# Changing the interface of a minibinder against MsrB

The target was peptide methionine sulfoxide reductase MsrB from Pseudomonadota, an enzyme that repairs oxidized methionine in proteins.

Target sequence: MSNKISKTEAEWRAQLTPEQFAICREKGTERAFTGHYHDCHEPGIYRCVCCGKALFDSNTKFDSGSGWPSFWQPVQADNVATAEDRSFFMRRTEVVCADCGAHLGHVFDDGPKPTGLRYCINSASLRLDRTGKVDSPDGA

The starting design was an 84-residue minibinder: QPKYEFDSEEDEETFYEIVEALKEGKLSEDKMFNIVNNALYDRRFLLIRAIFIYLKENLPELFEKIGKRIAKKSKAYKIYEEVR

The predicted pose of the binder on its target:
């Protein structure tokens, strides 16, 4: 509820594309195989599209065959948060950005070693930073 | 014997809740597609199959509309073709 970064709905709508808003702020799920990153193998850090927080390292990305980008671990555990989700008649564990609360996707127990987890994430919630640094350095 | 198979009692309960909402006219094409897309996202493949069997038999126009929206590379599309 109380995020480090808090904006009004109007402020988020001004910042985000309609697709990004529908996914990140309205908890949507992009259609399988339509997102920018479902088949991306480029190295880098996937950042929250809303606030820029580092979320996933490309080194933890794997091919799940699902149609969504999948990761077996966030860059740091505290960079994401989880919540119970019962939307669409289904019980799941939602994953959100710890700083701004952006809906990212869900986590499942059917992932690969070493964690056994599948963070199934919407491409629309991410922006790939190809510099490869976890902290956006130099203070920008 | 059973018309529908499920991986869990939870998925079976979910299926019948969806059927009830369909019978009450409470699920638009967009809502039904989102349910299928999220079930695919969750990897609930038998639930998807049950939904498609129900739609084909009871709401064939909606079944056809949903089929047009499913990504052809997906497991959901493979299931759709098997049911169709």
């Amino acid at each position: 509820m109380s995020n480090k970064i808090s904006k009004t709905e109007a402020e988020w709508r001004a910042q985000l594309t309609p697709e990004q808003f529908a996914i990140c702020r309205e908890k949507g799920t992009e259609r399988a195989f339509t997102g920018h990153y479902h088949d991306c193998h480029e190295p880098g850090i996937y950042r929250c599209v809303c606030c820029g927080k580092a979320l996933f390292d490309s080194n933890t990305k794997f091919d799940s065959g699902s149609g969504w980008p999948s990761f077996w671990q966030p860059v740091q555990a505290d960079n994401v948060a989880t919540a119970e989700d019962r939307s669409f008649f289904m019980r799941r564990t939602e994953v959100v950005c710890a700083d701004c609360g952006a809906h990212l996707g869900h986590v499942f127990d059917d992932g690969p070693k070493p964690t056994g987890l599948r963070y199934c994430i919407n491409s629309a919630s991410l922006r790939l930073d190809r510099t490869g640094k976890v902290d956006s350095p130099d203070g920008a | 014997q059973p018309k529908y198979e499920f991986d869990s009692e939870e998925d079976e309960e979910t299926f019948y809740e969806i059927v009830e909402a369909l019978k009450e006219g409470k699920l638009s094409e967009d809502k039904m597609f989102n349910i299928v897309n999220n079930a695919l996202y969750d990897r609930r493949f038998l639930l998807i199959r049950a939904i498609f069997i129900y739609l084909k038999e009871n709401l064939p126009e909606l079944f056809e509309k949903i089929g047009k929206r499913i990504a052809k590379k997906s497991k959901a599309y493979k299931i759709y073709e098997e049911v169709r």

All structures and binding effects described here were computed, and confirming them would take experiments.

The binder sat on the target mainly through its second helix. There, Tyr41 lay among the target's Thr29, Trp68, His106, Phe108 and Cys120. The binder's Asn37 hydrogen-bonded to the target backbone at Glu30 and Ala32, and its Asn38 to target Thr29 and Arg92. On one side, the first helix rested against target Phe89, part of a greasy loop with Phe88 and Met90. Elsewhere, the binder's Ala71, Lys73 and Ser74 met target Phe33. Salt bridges joined binder Glu10, Asp42 and Arg43 to target Arg91, Arg92 and Asp110, respectively.

Each mutant was built from the best design so far, the incumbent, and compared with it.

1. The call for D42Y with R44L was that predicted binding went sharply down. Binder Asp42 had paired with target Arg92 and touched Phe108, while binder Arg44 had leaned on target Met90 and hydrogen-bonded to the backbone of Arg91. The mutant could not be placed reliably on the target. Crowding by tyrosine or the loss of polar contacts may have been responsible, but neither change could be singled out.

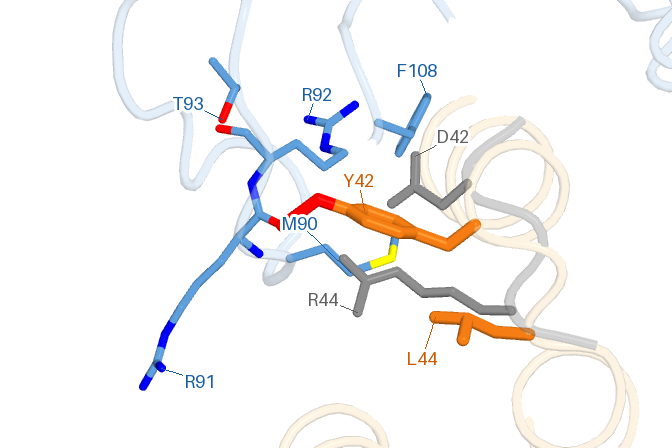
D42Y and R44L, with old side chains in gray, new ones in orange, and target residues including Met90, Arg92 and Phe108 in blue. Each close-up shows one of several predicted models, with close polar atoms joined by dashes; a bond that most other predictions lack is treated as absent in the text.

2. With I35E, L40V and R44D, the modelled grip on the target loosened greatly, and no dependable bound structure emerged. The original side chains had rested on target Phe89, Trp68 and Met90, respectively. Carboxylates are costly to pull out of water against such oily surfaces, and valine has less reach than leucine, so any of the changes could have hurt.

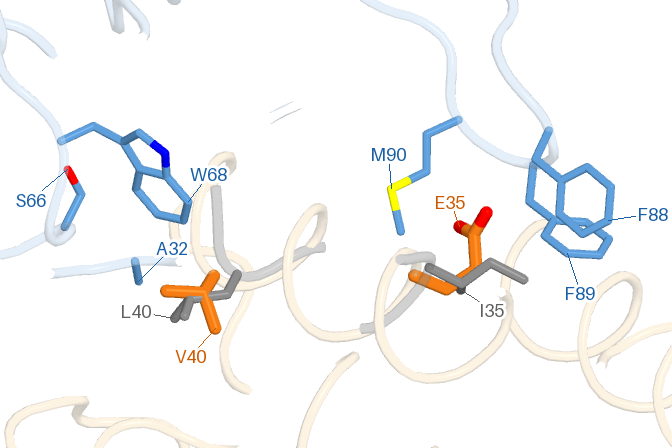
I35E and L40V beside target Trp68, Phe88, Phe89 and Met90.

3. For E10D with D42S, the computed verdict was an improved binder. Asp10, in the binder's first helix, kept the salt bridge to target Arg91. Ser42, at the end of the second helix, stayed against target Phe108 but gave up the bridge to Arg92. A small, neutral side chain may have suited that aromatic neighbor better, although the shorter acid at position 10 could also have helped. Both changes were carried forward.

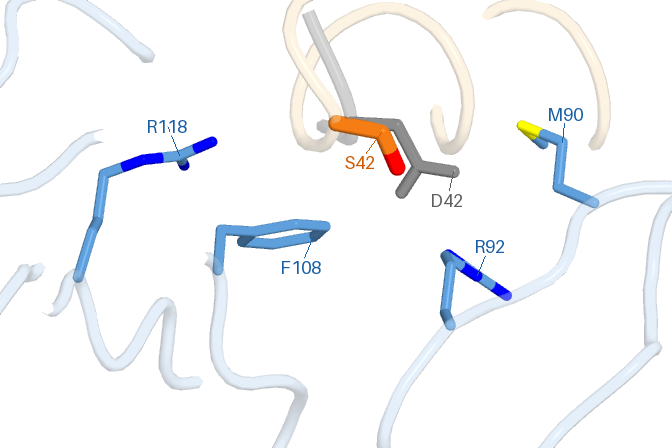
D42S with target Met90, Arg92, Phe108 and Arg118.

4. Checked in silico, S74D looked like a major downgrade. Ser74, in a binder loop, had lain against target Phe33, and with aspartate there the binder found no convincing position. A negative charge pressed toward an aromatic ring was a plausible cause.

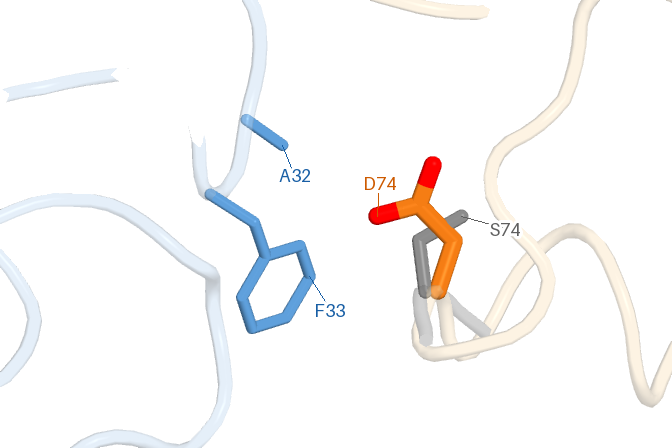
S74D near target Ala32 and Phe33.

5. The predicted outcome for D10W, relative to the incumbent, was a large loss. Tryptophan still lay against target Arg91 but could not reproduce the salt bridge. Contacts also slipped in the binder's second helix: Asn37 lost its hydrogen bond to target Ala32, Asn38 its packing against target Thr29, and Tyr41 a hydrogen bond to target His106. The bulky ring may have shifted how the binder sat.

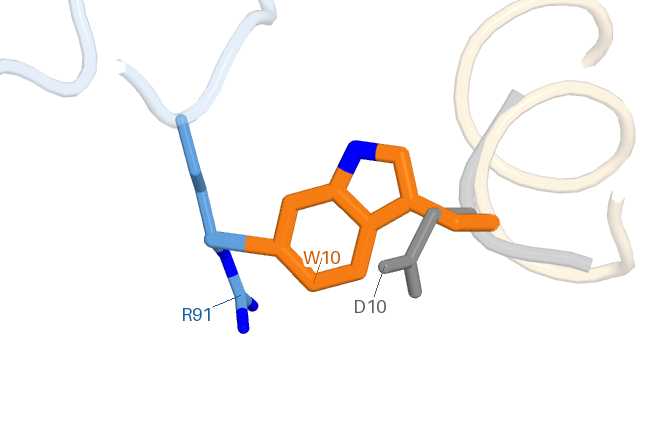
D10W and target Arg91.

6. For D10Y with I35V, the call was that computed binding fell. Tyr10 traded the salt bridge with target Arg91 for packing and a hydrogen bond to its backbone. Val35 reached target Phe89 alone, where the incumbent's isoleucine had also touched Phe88. Binder Thr14, Ala39 and Arg44 lost contacts along the same target loop, suggesting that the missing charge, the shorter side chain or both had weakened the hold there.

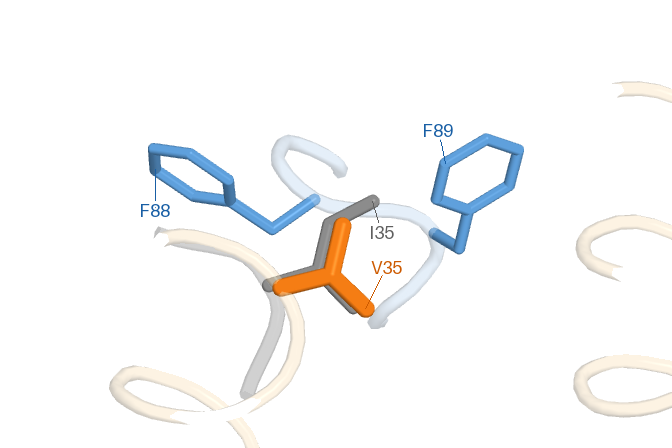
I35V alongside target Phe88 and Phe89.

7. The predicted grip of the T14W mutant was far looser. Thr14, in the binder's first helix, had both touched target Phe89 and hydrogen-bonded to its backbone. Tryptophan spread over target Phe88, Phe89 and Met90 but dropped that bond. Binder Leu27 also left Phe89, and binder Asn38 stopped packing against target Thr29 and Arg92. Broader hydrophobic coverage apparently did not repay the disturbed fit.

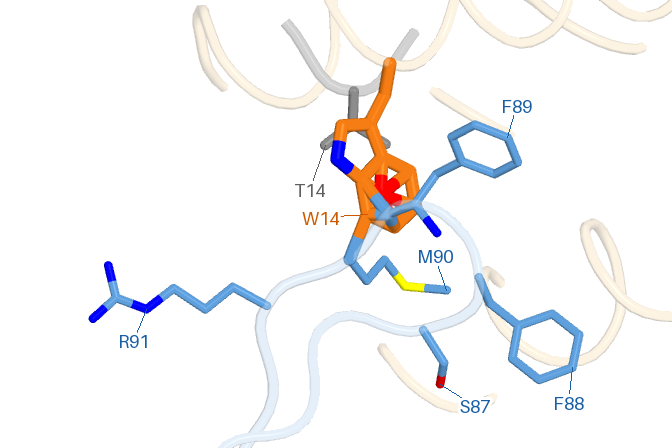
T14W with the target loop from Ser87 to Arg91.

8. A39V with S42E received a computed verdict of a badly impaired binder. In the incumbent, Ala39 had touched target Met90 and Ser42 had touched target Phe108. The mutant gave no trustworthy complex to inspect. A long, charged glutamate may have fitted poorly beside the ring, though this pair alone could not separate that effect from valine's extra bulk.

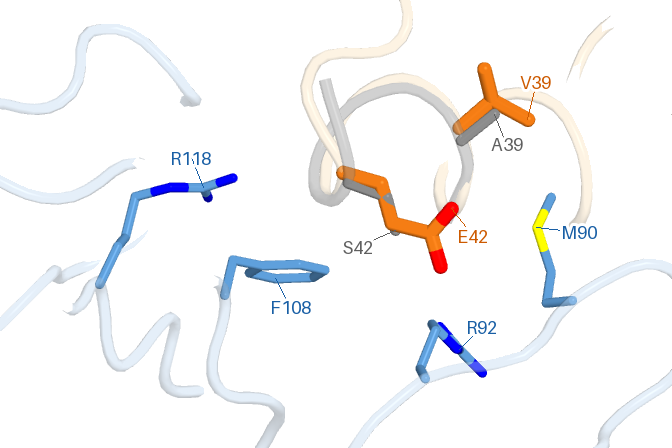
S42E and A39V near target Met90, Arg92, Phe108 and Arg118.

9. On a computational check, N34R with N37L looked like a severe downgrade, with no well-defined binding position. Binder Asn34 had contacted target Phe88. Binder Asn37 had rested on target Trp68 while hydrogen-bonding to the backbone of Glu30 and Ala32. Leucine's side chain cannot make those bonds, which offered one explanation, and the long, charged arginine offered another.

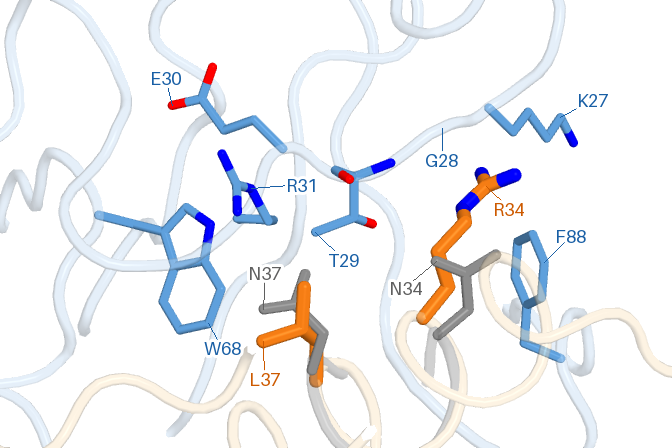
N37L and N34R with target residues including Thr29, Glu30, Trp68 and Phe88.

10. Against the incumbent, the modelled outcome for R69M, I70L and Y80F was a gain. Arg69, in the binder's fourth helix, had hydrogen-bonded through its backbone to target Arg31, whereas methionine only grazed that residue. Binder positions 70 and 80 had no consistent target contact before or after. The contacts did not explain the gain, though removing a positive charge near Arg31 may have helped. All three changes entered the incumbent.

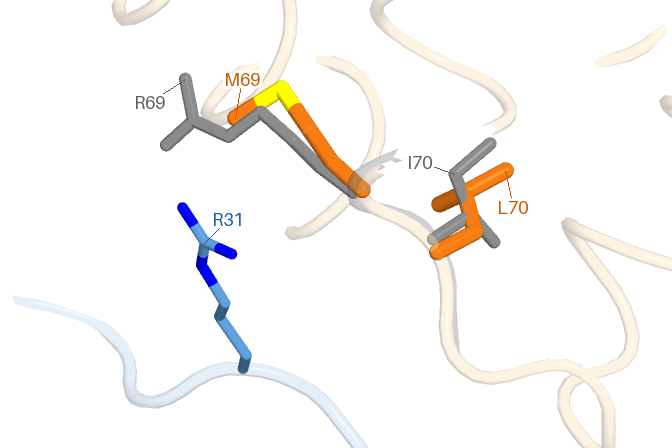
R69M and I70L shown with target Arg31.

11. The call on E17Q with A71V was a drop in expected binding. Gln17 still touched target Phe89, and Val71 still touched target Phe33, just as the residues they replaced had done. With the same partners on both sides of the comparison, the contacts left the cause open.

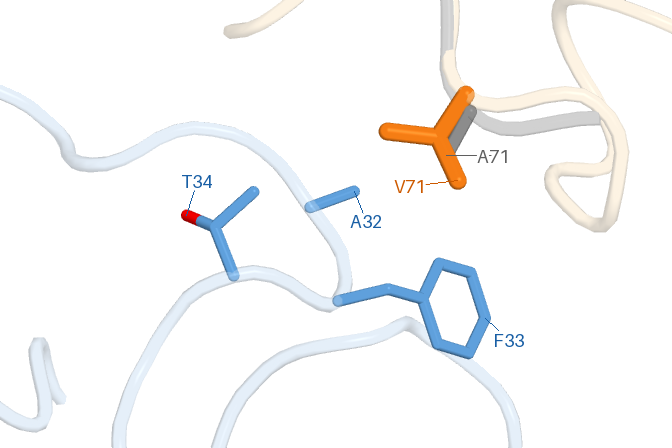
A71V beside target Ala32, Phe33 and Thr34.

12. With Y41M, the predicted grip tightened greatly. Methionine kept tyrosine's packing against target Thr29, Trp68, Phe108 and Cys120, and its backbone still hydrogen-bonded to target Arg118. It gave up packing against target Gly105 and His106, along with the hydrogen bonds to His106 and Cys120. Nearby, binder Arg43 gained packing against target Asp110. A flexible, nonpolar side chain probably fitted this aromatic pocket more comfortably than a rigid ring, enough to outweigh the lost bonds. This mutant became the incumbent.

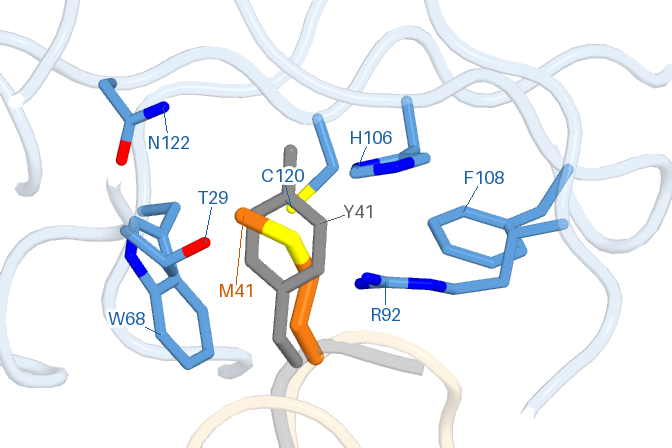
Y41M among target residues including Thr29, Trp68, His106, Phe108 and Cys120.

13. For S42A with S74H, the predicted verdict was a much poorer binder. Ala42 remained against target Phe108 and His74 against target Phe33, so the contacts gave no clear reason. Losing the hydroxyl at position 42 or adding bulk at position 74 could have mattered.

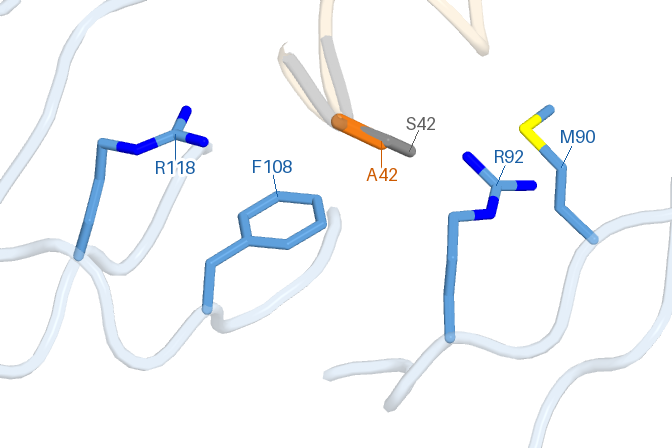
S42A with target Met90, Arg92, Phe108 and Arg118.

14. Tested in silico, I18L with N37E looked like a downgrade. Leu18 kept the contact with target Phe89. Glu37 held the hydrogen bond to the target backbone at Ala32 but lost the one at Glu30 and its contact with Trp68. Binder Asn38 also lost packing against target Thr29, although binder Met41 picked up target His106. The pattern suggested that glutamate fitted less well than asparagine, without clearing I18L.

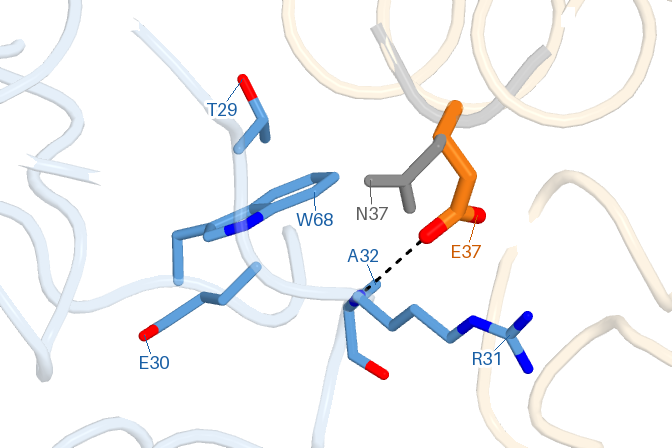
N37E near target Thr29, Glu30, Arg31, Ala32 and Trp68.

15. The computed outcome for A39V alone, compared with the incumbent, was a wash. Valine touched target Met90 as alanine had, while binder Leu27, Ile35 and Arg43 lost packing against target Phe89, Phe88 and Asp110, respectively. This tolerance made S42E the likelier culprit in mutant 8, though the surrounding design had changed since then. The incumbent stayed.

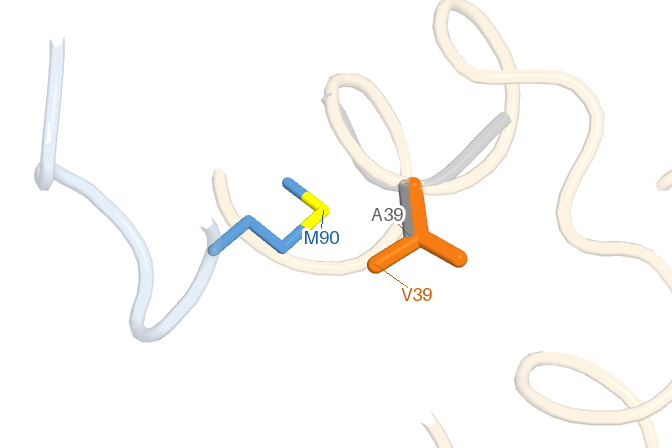
A39V and target Met90.

16. For A39L with L59A, the call was that predicted binding stayed about flat. Leu39 still met target Met90, and binder loop position 59 made no lasting target contact in either form. Binder Ile35 lost target Phe88, and binder Arg44 lost its hydrogen bond to the backbone of target Arg91. The interface seemed to absorb the larger side chain without benefiting, and neither change was kept.

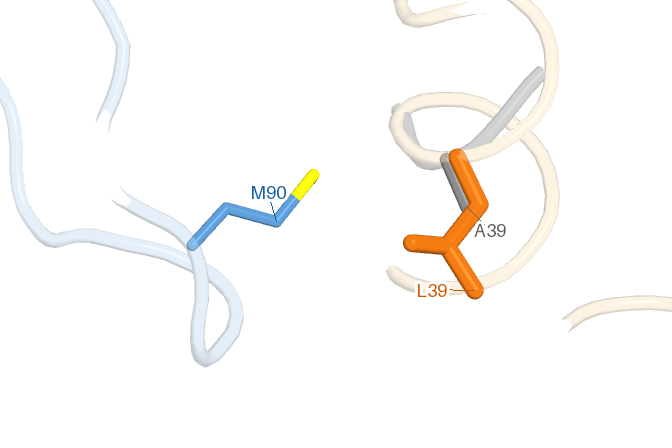
A39L next to target Met90.

The best design overall was mutant 12, which carried E10D, Y41M, D42S, R69M, I70L and Y80F. It was predicted to bind far better than the start, with a confidently modelled interface.

Final sequence: QPKYEFDSEDDEETFYEIVEALKEGKLSEDKMFNIVNNALMSRRFLLIRAIFIYLKENLPELFEKIGKMLAKKSKAYKIFEEVR

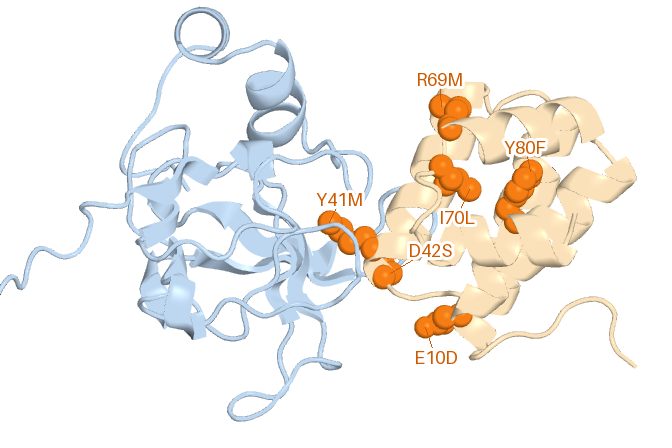
The whole final complex, with the target in pale blue, the binder in pale orange, and side chains that differ from the start as orange spheres.

The predictions favored a binder anchored by its second helix, with methionine at position 41 against target Thr29, Trp68, Phe108 and Cys120. That was the only gain traced to a single change. Around it, the best design kept Asn37 and the never-varied Asn38 for hydrogen bonds, Ile35 and Leu40 for hydrophobic packing, and Arg43 and Arg44 against target Asp110 and Met90. The predictions also favored a small, polar serine at binder position 42, though it was only ever changed alongside other positions.

Beyond that helix, the models preferred an acid at binder position 10 facing target Arg91, threonine at 14 for the backbone of target Phe89, and serine at 74 beside target Phe33. The binder's Met69, Leu70 and Phe80 helped as a group, and position 39 accepted alanine, valine or leucine. The predictions argued against tryptophan at 10 or 14 and aspartate at 74. Less certainly, because those changes came in combinations, they argued against long or bulky side chains at 42 and against replacing Ile35, Asn37 or Arg44.